# Side-chain swaps in a minibinder against PA14_50900

The target was the UPF0225 protein PA14_50900 from Pseudomonas aeruginosa.

Target sequence: MTQPTCPCGSGDPLDDCCGRYHQGHPAPTAEALMRSRYSAYALGLVDYLRDTTLPAQQAGLDLDGIRAWSHGSTWLGLEVENHEVLGGQPEHARVTFVARWHDAEGEHAHRECSGFVQRNGRWYFLDPTVALKLGRNDPCPCGAGGKLKKCCGPWIT

Starting binder sequence: DPEEMEVLRRSLRRVRRIARRIAKIDPEHPAYDEFKARLEEIKRKVEEAIEKGEDPEEIRKRFFGKYYVLYREMMQVRREEAAQ

Folding the sequences together gives this model.
């Protein structure tokens, strides 16, 4: 019997793809994390979406809204267009993708270039919609000790 | 119903925040009119749903993604402009 195919569109069974990351294995790349977050929307795994967002931003997430969107939509697919490692300390990356879904308002597509940072062996999504009360010269909330403007700032300010 | 109105008020607060950020984008940027039009359409549909007495939770299910996506698109435009 075949296992369900991963919603991220890899062609692999869920348990051999994003399911590993949902169960706690750290995603090895920003692309793998982004695919696993898309799959989490498709599967309603709201805690995973929270836990894979930059820790300092987690308290600011609208989890009820995210849950409503995830559960209120039929997720139609994901296309990853580009993945670029940006380097730096801590390491940053960006992933360009198109996500598609259907809801009561019709079919939708969203193209985005998302930013990610790696801390302590784990990749985190940098959510541009969660405002933090920090100045440009304050330490970056990622915890690496650099100034916000020279670290995650371009993605979260 | 105060509880239902609080949930909806939080959603409308996000609309107001997006509007303030759109107002700061260069009016000559190609996306400015598009973002403004999309935000006004979302606002109009939410107001219409409220007047029809629709359940606030169902309103949020229909419109949260639209707010969230619009906000992420707007921030991407701002980030691209800052890099130039």
């Amino acid at each position: 019997m075949t296992q369900p195919t991963c919603p991220c569109g890899s062609g692999d069974p869920l348990d051999d793809c994003c399911g590993r990351y949902h169960q706690g294995h750290p995603a090895p790349t920003a692309e793998a994390l982004m695919r696993s977050r898309y799959s989490a929307y498709a599967l309603g795994l709201v805690d995973y979406l929270r836990d894979t967002t930059l820790p300092a931003q987690q308290a600011g997430l609208d989890l009820d809204g995210i849950r409503a969107w995830s559960h209120g939509s039929t997720w139609l697919g994901l296309e990853v267009e580009n993945h670029e490692v940006l380097g730096g300390q801590p390491e940053h990356a960006r992933v360009t993708f198109v996500a598609r879904w259907h809801d009561a308002e019709g079919e939708h597509a969203h193209r985005e270039c998302s930013g990610f940072v790696q801390r302590n062996g784990r990749w985190y999504f940098l959510d541009p919609t969660v405002a933090l009360k920090l100045g440009r010269n304050d330490p970056c909330p990622c915890g690496a000790g650099g100034k916000l403007k020279k670290c995650c700032g371009p993605w979260i300010t | 119903d105060p509880e239902e109105m609080e949930v909806l008020r939080r959603s409308l607060r996000r609309v107001r925040r997006i509007a303030r950020r759109i107002a700061k984008i260069d009016p000559e940027h190609p996306a400015y009119d598009e973002f403004k039009a999309r935000l006004e359409e979302i606002k109009r549909k939410v107001e219409e749903a409220i007047e029809k007495g629709e359940d606030p939770e169902e309103i949020r299910k229909r419109f949260f993604g639209k707010y969230y996506v619009l906000y992420r698109e707007m921030m991407q435009v701002r980030r691209e402009e800052a890099a130039q």

All structures and outcomes described here were computed predictions, not laboratory measurements.

## Step 1: K61V

The swap K61V, in the binder's third helix, outperformed the starting design in silico. The lysine had rested against target A68, while the valine lay against both A68 and D64. Binder R60 and K66 stopped packing against the target. A compact nonpolar side chain may have fitted this helical surface better than a long charged one. The variant became the parent sequence, the best design so far and the basis for the next step.

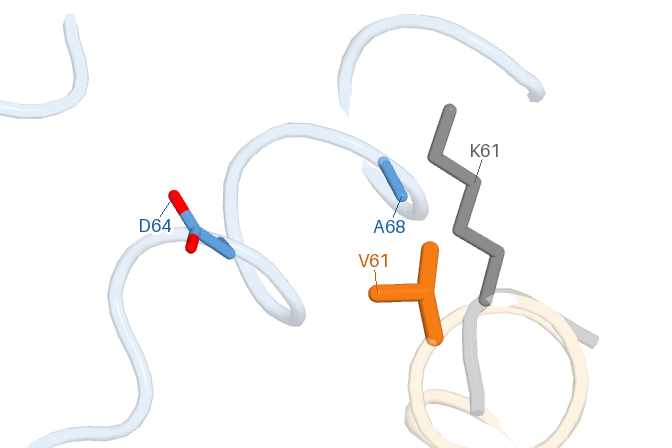
K61V beside target D64 and A68, with the earlier binder overlaid on the new pose, the old side chain in gray, the new one in orange and target residues in blue. The close-ups each come from a single predicted structure, whose polar contacts are dashed; the description keeps to bonds found in a majority of the models.

## Step 2: D1S, R21H, V61L and E73D

With D1S, R21H, V61L and E73D, the design was expected to be a stronger binder than the parent sequence. In the third helix, leucine kept the valine's contacts with target D64 and A68, and the shorter aspartate formed a hydrogen bond to target H110, which the glutamate had only leaned against. Neither S1 at the binder's tip nor H21 in its first helix engaged the target. The hydrogen bond was a plausible contributor, although no swap was tested alone. All four were carried forward.

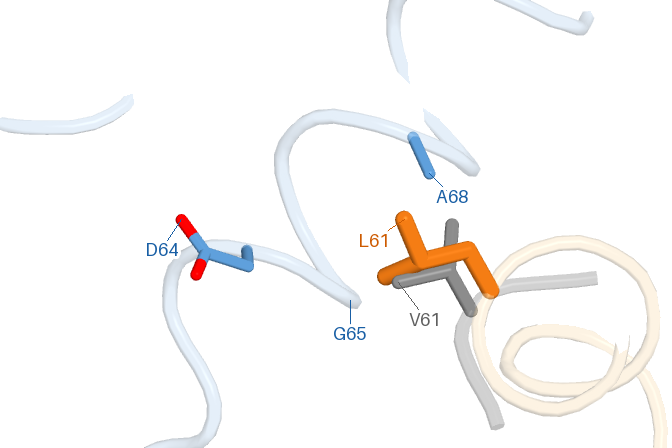
V61L with target D64, G65 and A68.

## Step 3: G65Y, Y68L and V69L

Together, G65Y, Y68L and V69L performed about as well as the parent sequence in silico. All three lay in the third helix. Where glycine had only grazed target W69, the new tyrosine pressed against W69 and W101 and hydrogen-bonded to D103. Binder L68 retained target W69 and T129 but, lacking a hydroxyl, lost the hydrogen bond to D127. Binder L69 kept the valine's partners. Gains at one position may have offset losses at another, and the parent sequence stayed unchanged.

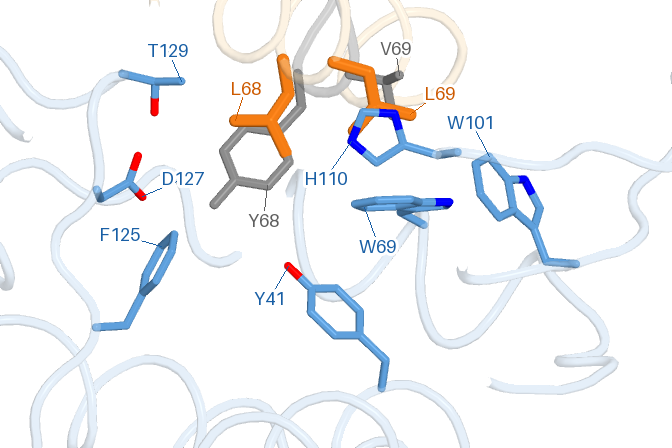
Y68L and V69L among target residues including W69, W101, H110, D127 and T129.

## Step 4: R17M, F64Y and R79L

The combination of R17M, F64Y and R79L underperformed in silico. Near the end of the third helix, R79 had hydrogen-bonded to the backbone of target C113 and lain against P154 and W155; leucine merely brushed P154. Binder Y64 met the same target residues as the phenylalanine, and M17 in the first helix made no lasting contact. Binder Y68 also lost its bond to target D127. Losing the arginine's reach and polar tip offered one explanation, though the other swaps could have contributed. None was kept.

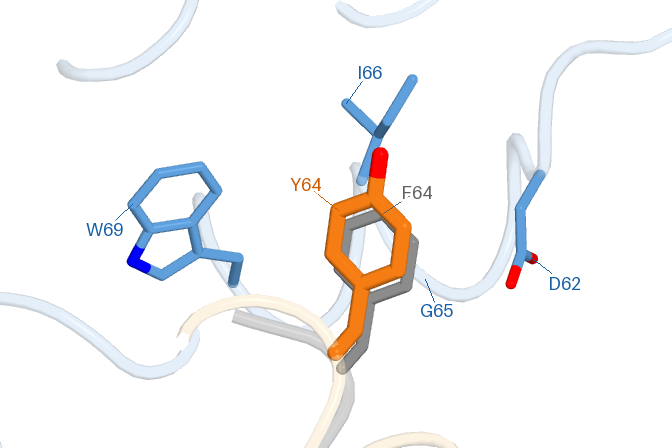
F64Y against target D62, G65, I66 and W69.

## Step 5: L8K and L61E

A weaker binder was predicted when L8K and L61E were introduced. Position 8, in the first helix, had no stable contact with either side chain. Glutamate at 61 still touched target D64 and A68, but placed a negative charge next to that of D64, making repulsion a likely cause. Farther along the helix, binder Q76 and R79 lost their hydrogen bonds to the backbone of target C113. Both swaps were dropped.

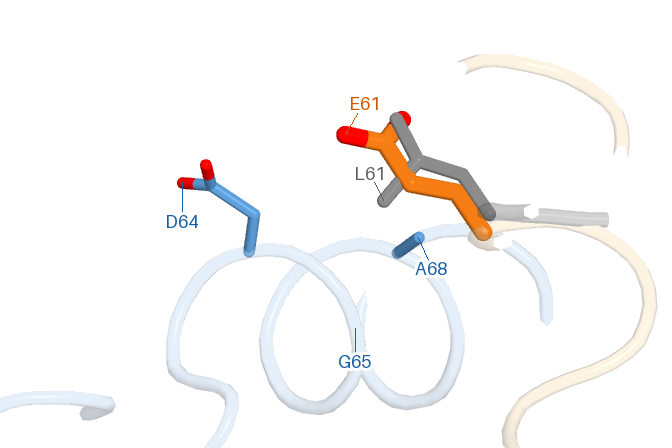
L61E near target D64, G65 and A68.

## Step 6: R14Y and Y68V

The variant carrying R14Y and Y68V underperformed the parent sequence in silico. In the first helix, tyrosine replaced the arginine's salt bridge to target D62 with a hydrogen bond. In the third, the small valine reached only target W69, giving up T129 and the hydrogen bond to D127. Either loss could have mattered, and unlike step 3, there was no added aromatic ring at binder position 65 that might compensate. The parent sequence was retained.

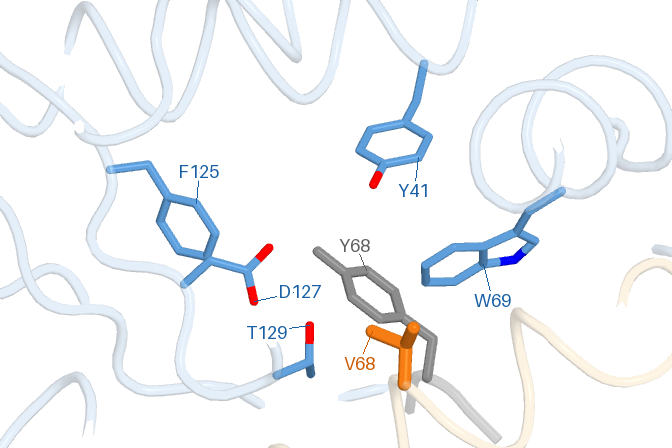
Y68V with target Y41, W69, F125, D127 and T129.

## Step 7: R60K

On its own, R60K was expected to give a weaker binder. This third-helix arginine formed a salt bridge with target D62 in the parent sequence, whereas lysine found no regular partner. The bridge from binder K66 to target E105 disappeared too. Keeping the positive charge was not enough, perhaps because lysine lacks the length and broad hydrogen-bonding tip of arginine. The swap was set aside.

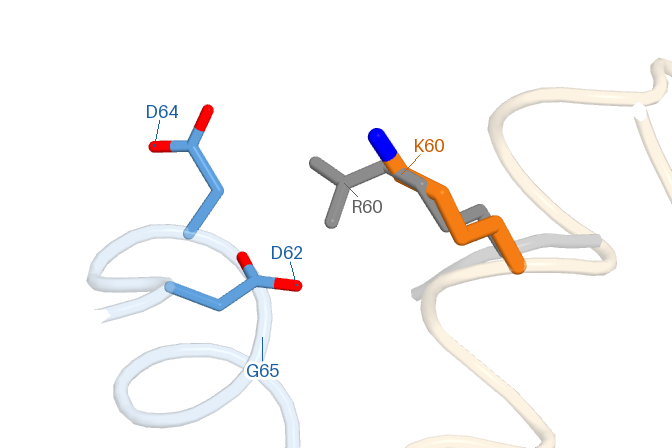
R60K near target D62, D64 and G65.

## Step 8: R60N

R60N, at the same position, underperformed by a large margin in silico. The short, neutral asparagine lost the salt bridge to target D62 and made no contact in its place. An unfavorable approach between binder E57 and target D64 also vanished, without rescuing the design. The contacts did not explain why this fared so much worse than lysine, although asparagine's poor fit to helices may have played a part. The parent sequence kept R60.

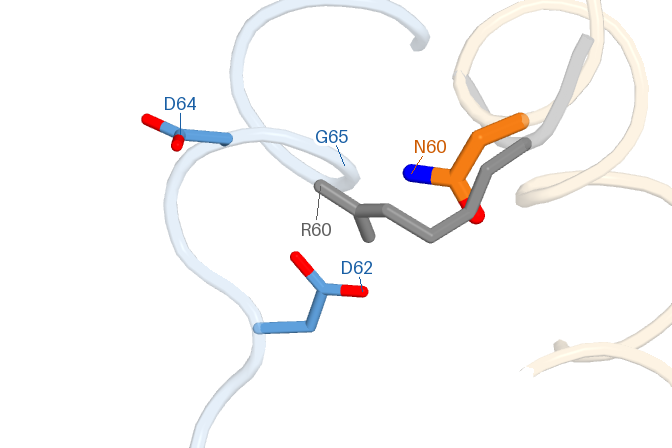
R60N near target D62, D64 and G65.

## Step 9: K66N

The single swap K66N yielded a design predicted to bind more weakly. From the third helix, the lysine had lain along target E105 and formed a salt bridge with it, while asparagine had no sustained contact. Binder Q76 gained a contact with target E112, apparently too little to make up for it. This acidic target loop seemed to suit a long, positive side chain, and K66 stayed.

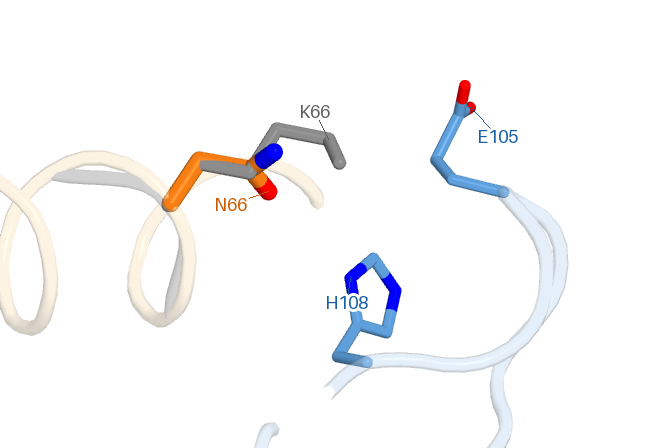
K66N beside target E105 and H108.

## Step 10: R10K, Y71H and M74V

The swaps R10K, Y71H and M74V slightly outperformed the parent sequence in silico. In the third helix, histidine sat against target T129 as the tyrosine had. Binder positions 10 and 74 held no consistent contact before or after, and binder R14 lost its salt bridge to target D62. These contacts did not account for the small gain. All three swaps entered the parent sequence.

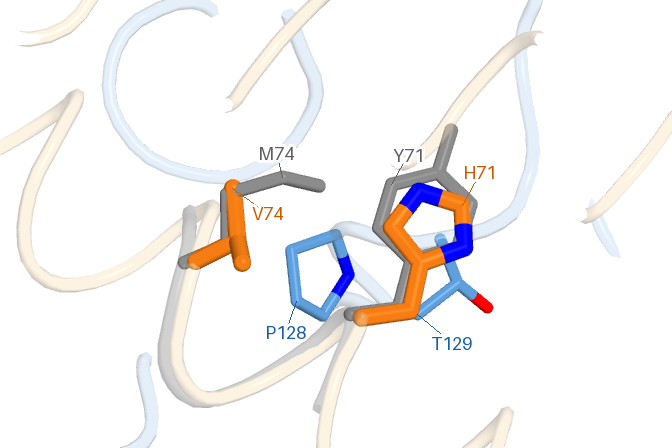
Y71H and M74V with target P128 and T129.

## Step 11: K45N, H71Q, Q76R and R79M

With K45N, H71Q, Q76R and R79M, the design was expected to be a weaker binder. Binder R76 was well connected, adding a salt bridge to target E112 and a hydrogen bond to S114, and binder Q71 stayed against target T129. However, N45 in the second helix lost the salt bridge to target E105. Binder M79 lay against target P128, W155, I156 and T157 but gave up the hydrogen bond to the C113 backbone, and binder D73 lost its bond to target H110. The new contacts apparently did not repay the losses, though no single swap could be blamed. The set was discarded.

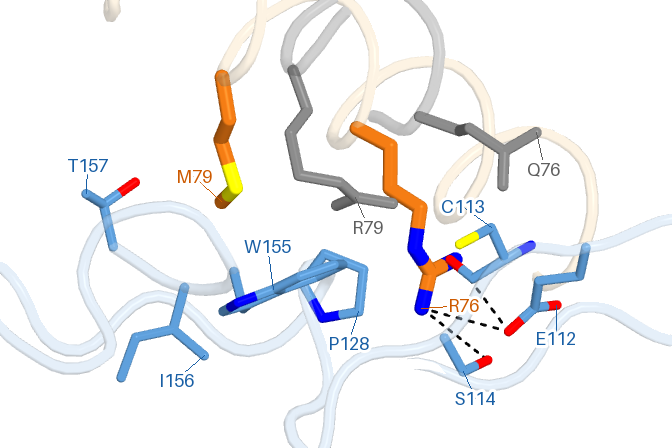
Q76R and R79M among target residues including E112, C113, S114, P128 and W155.

## Step 12: K52R, F63Y and E81L

Introducing K52R, F63Y and E81L left predicted binding essentially unchanged. Position 52 in the second helix and position 81 in the third did not engage the target, and either aromatic ring at 63 only skimmed target E105. Binder K66 gained a salt bridge to target D103, while binder D73 lost its hydrogen bond to target H110. A neutral result was consistent with such peripheral swaps, and they were not adopted.

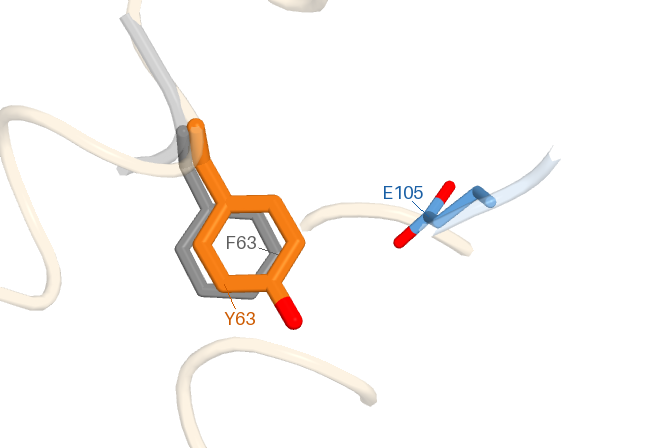
F63Y beside target E105.

## Step 13: R60M and F63Y

Pairing R60M with F63Y outperformed the parent sequence in silico. Methionine gave up the salt bridge to target D62 and lightly touched A68, while binder Y63 again only skimmed target E105. Elsewhere, binder K10 and R14 formed salt bridges with target D64 and D62, respectively. Binder L61 shifted from target D64 to target H71, and binder E57 no longer sat near the like charge of D64.

F63Y had been part of a neutral set in step 12, which pointed toward R60M without isolating it. Methionine, which is comfortable in helices, may have allowed a pose in which the first helix took over the acidic patch, a compensation not seen with lysine or asparagine. Both swaps were carried forward.

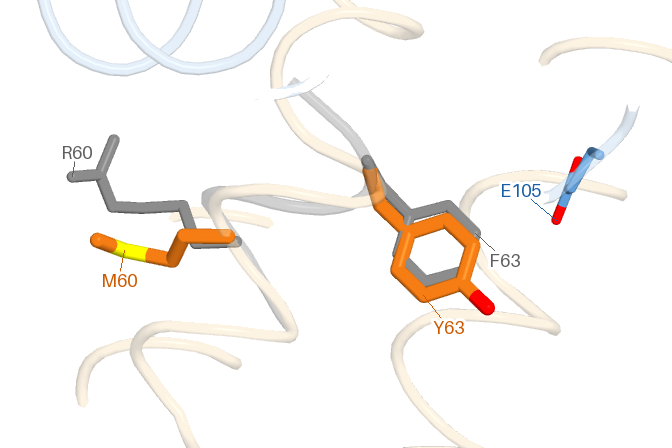
R60M and F63Y with target E105, the earlier binder overlaid on the new pose.

## Step 14: R14L and V74I

R14L and V74I together underperformed in silico. Leucine in the first helix could not sustain the arginine's salt bridge and scarcely reached target D62, while binder position 74 remained without a partner. Binder K66 also lost its bridge to target E105. The lost charge pairs were a reasonable explanation, but a tentative one, since R14 was never swapped alone and its bridge had lapsed in step 10 without a net penalty. Neither swap was kept.

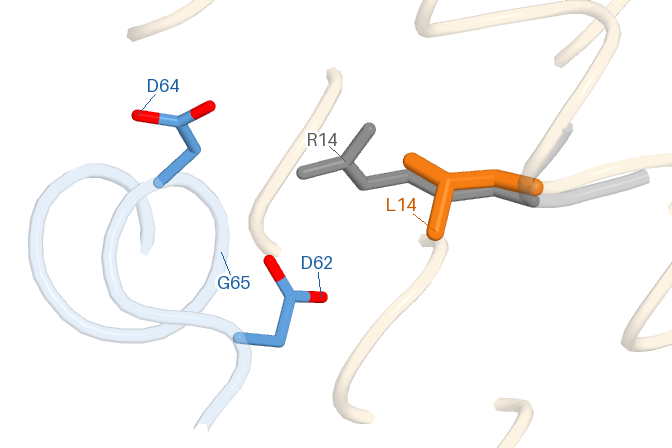
R14L near target D62, D64 and G65.

## The best design

The design from step 13 ranked highest and was expected to be a far stronger binder than the start. It carried D1S, R10K, R21H, R60M, K61L, F63Y, Y71H, E73D and M74V.

Final binder sequence: SPEEMEVLRKSLRRVRRIARHIAKIDPEHPAYDEFKARLEEIKRKVEEAIEKGEDPEEIMLRYFGKYYVLHRDVMQVRREEAAQ

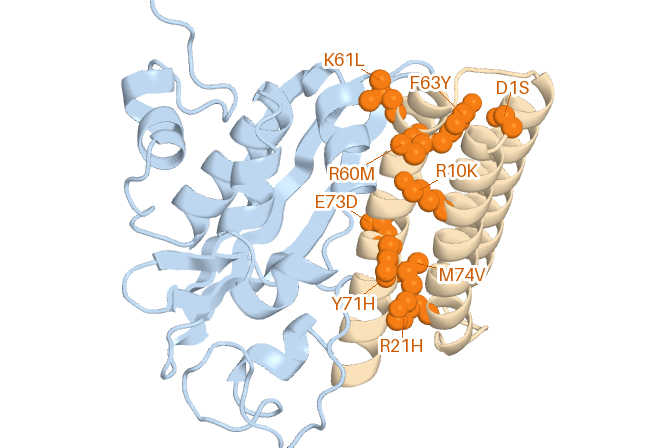
The whole final complex, with the target in pale blue, the binder in pale orange and side chains that differ from the start as orange spheres.

## What this target wanted from a binder

The predictions favored an interface carried by the binder's third helix, with a largely nonpolar center. Binder Y68 and V69 covered the surface around target W69, with the tyrosine also bonding to target D127, and binder M75 rested on target P128. An aliphatic residue suited position 61. Polar side chains secured the target's strands: binder R72 paired with E112, binder D73 bonded to H110, and binder Q76 and R79 reached the C113 backbone.

Around this center, the predictions favored positive side chains facing acidic ones: binder K10 and R14 toward target D64 and D62, and binder K45 and K66 toward the target loop bearing D103 and E105. They disfavored asparagine at 66 and lysine or especially asparagine at 60, where methionine did well alongside Y63. Designs with glutamate at 61, valine at 68 or a replacement for arginine at 14 or 79 also fell behind, although each of those swaps was tested only in combination with others.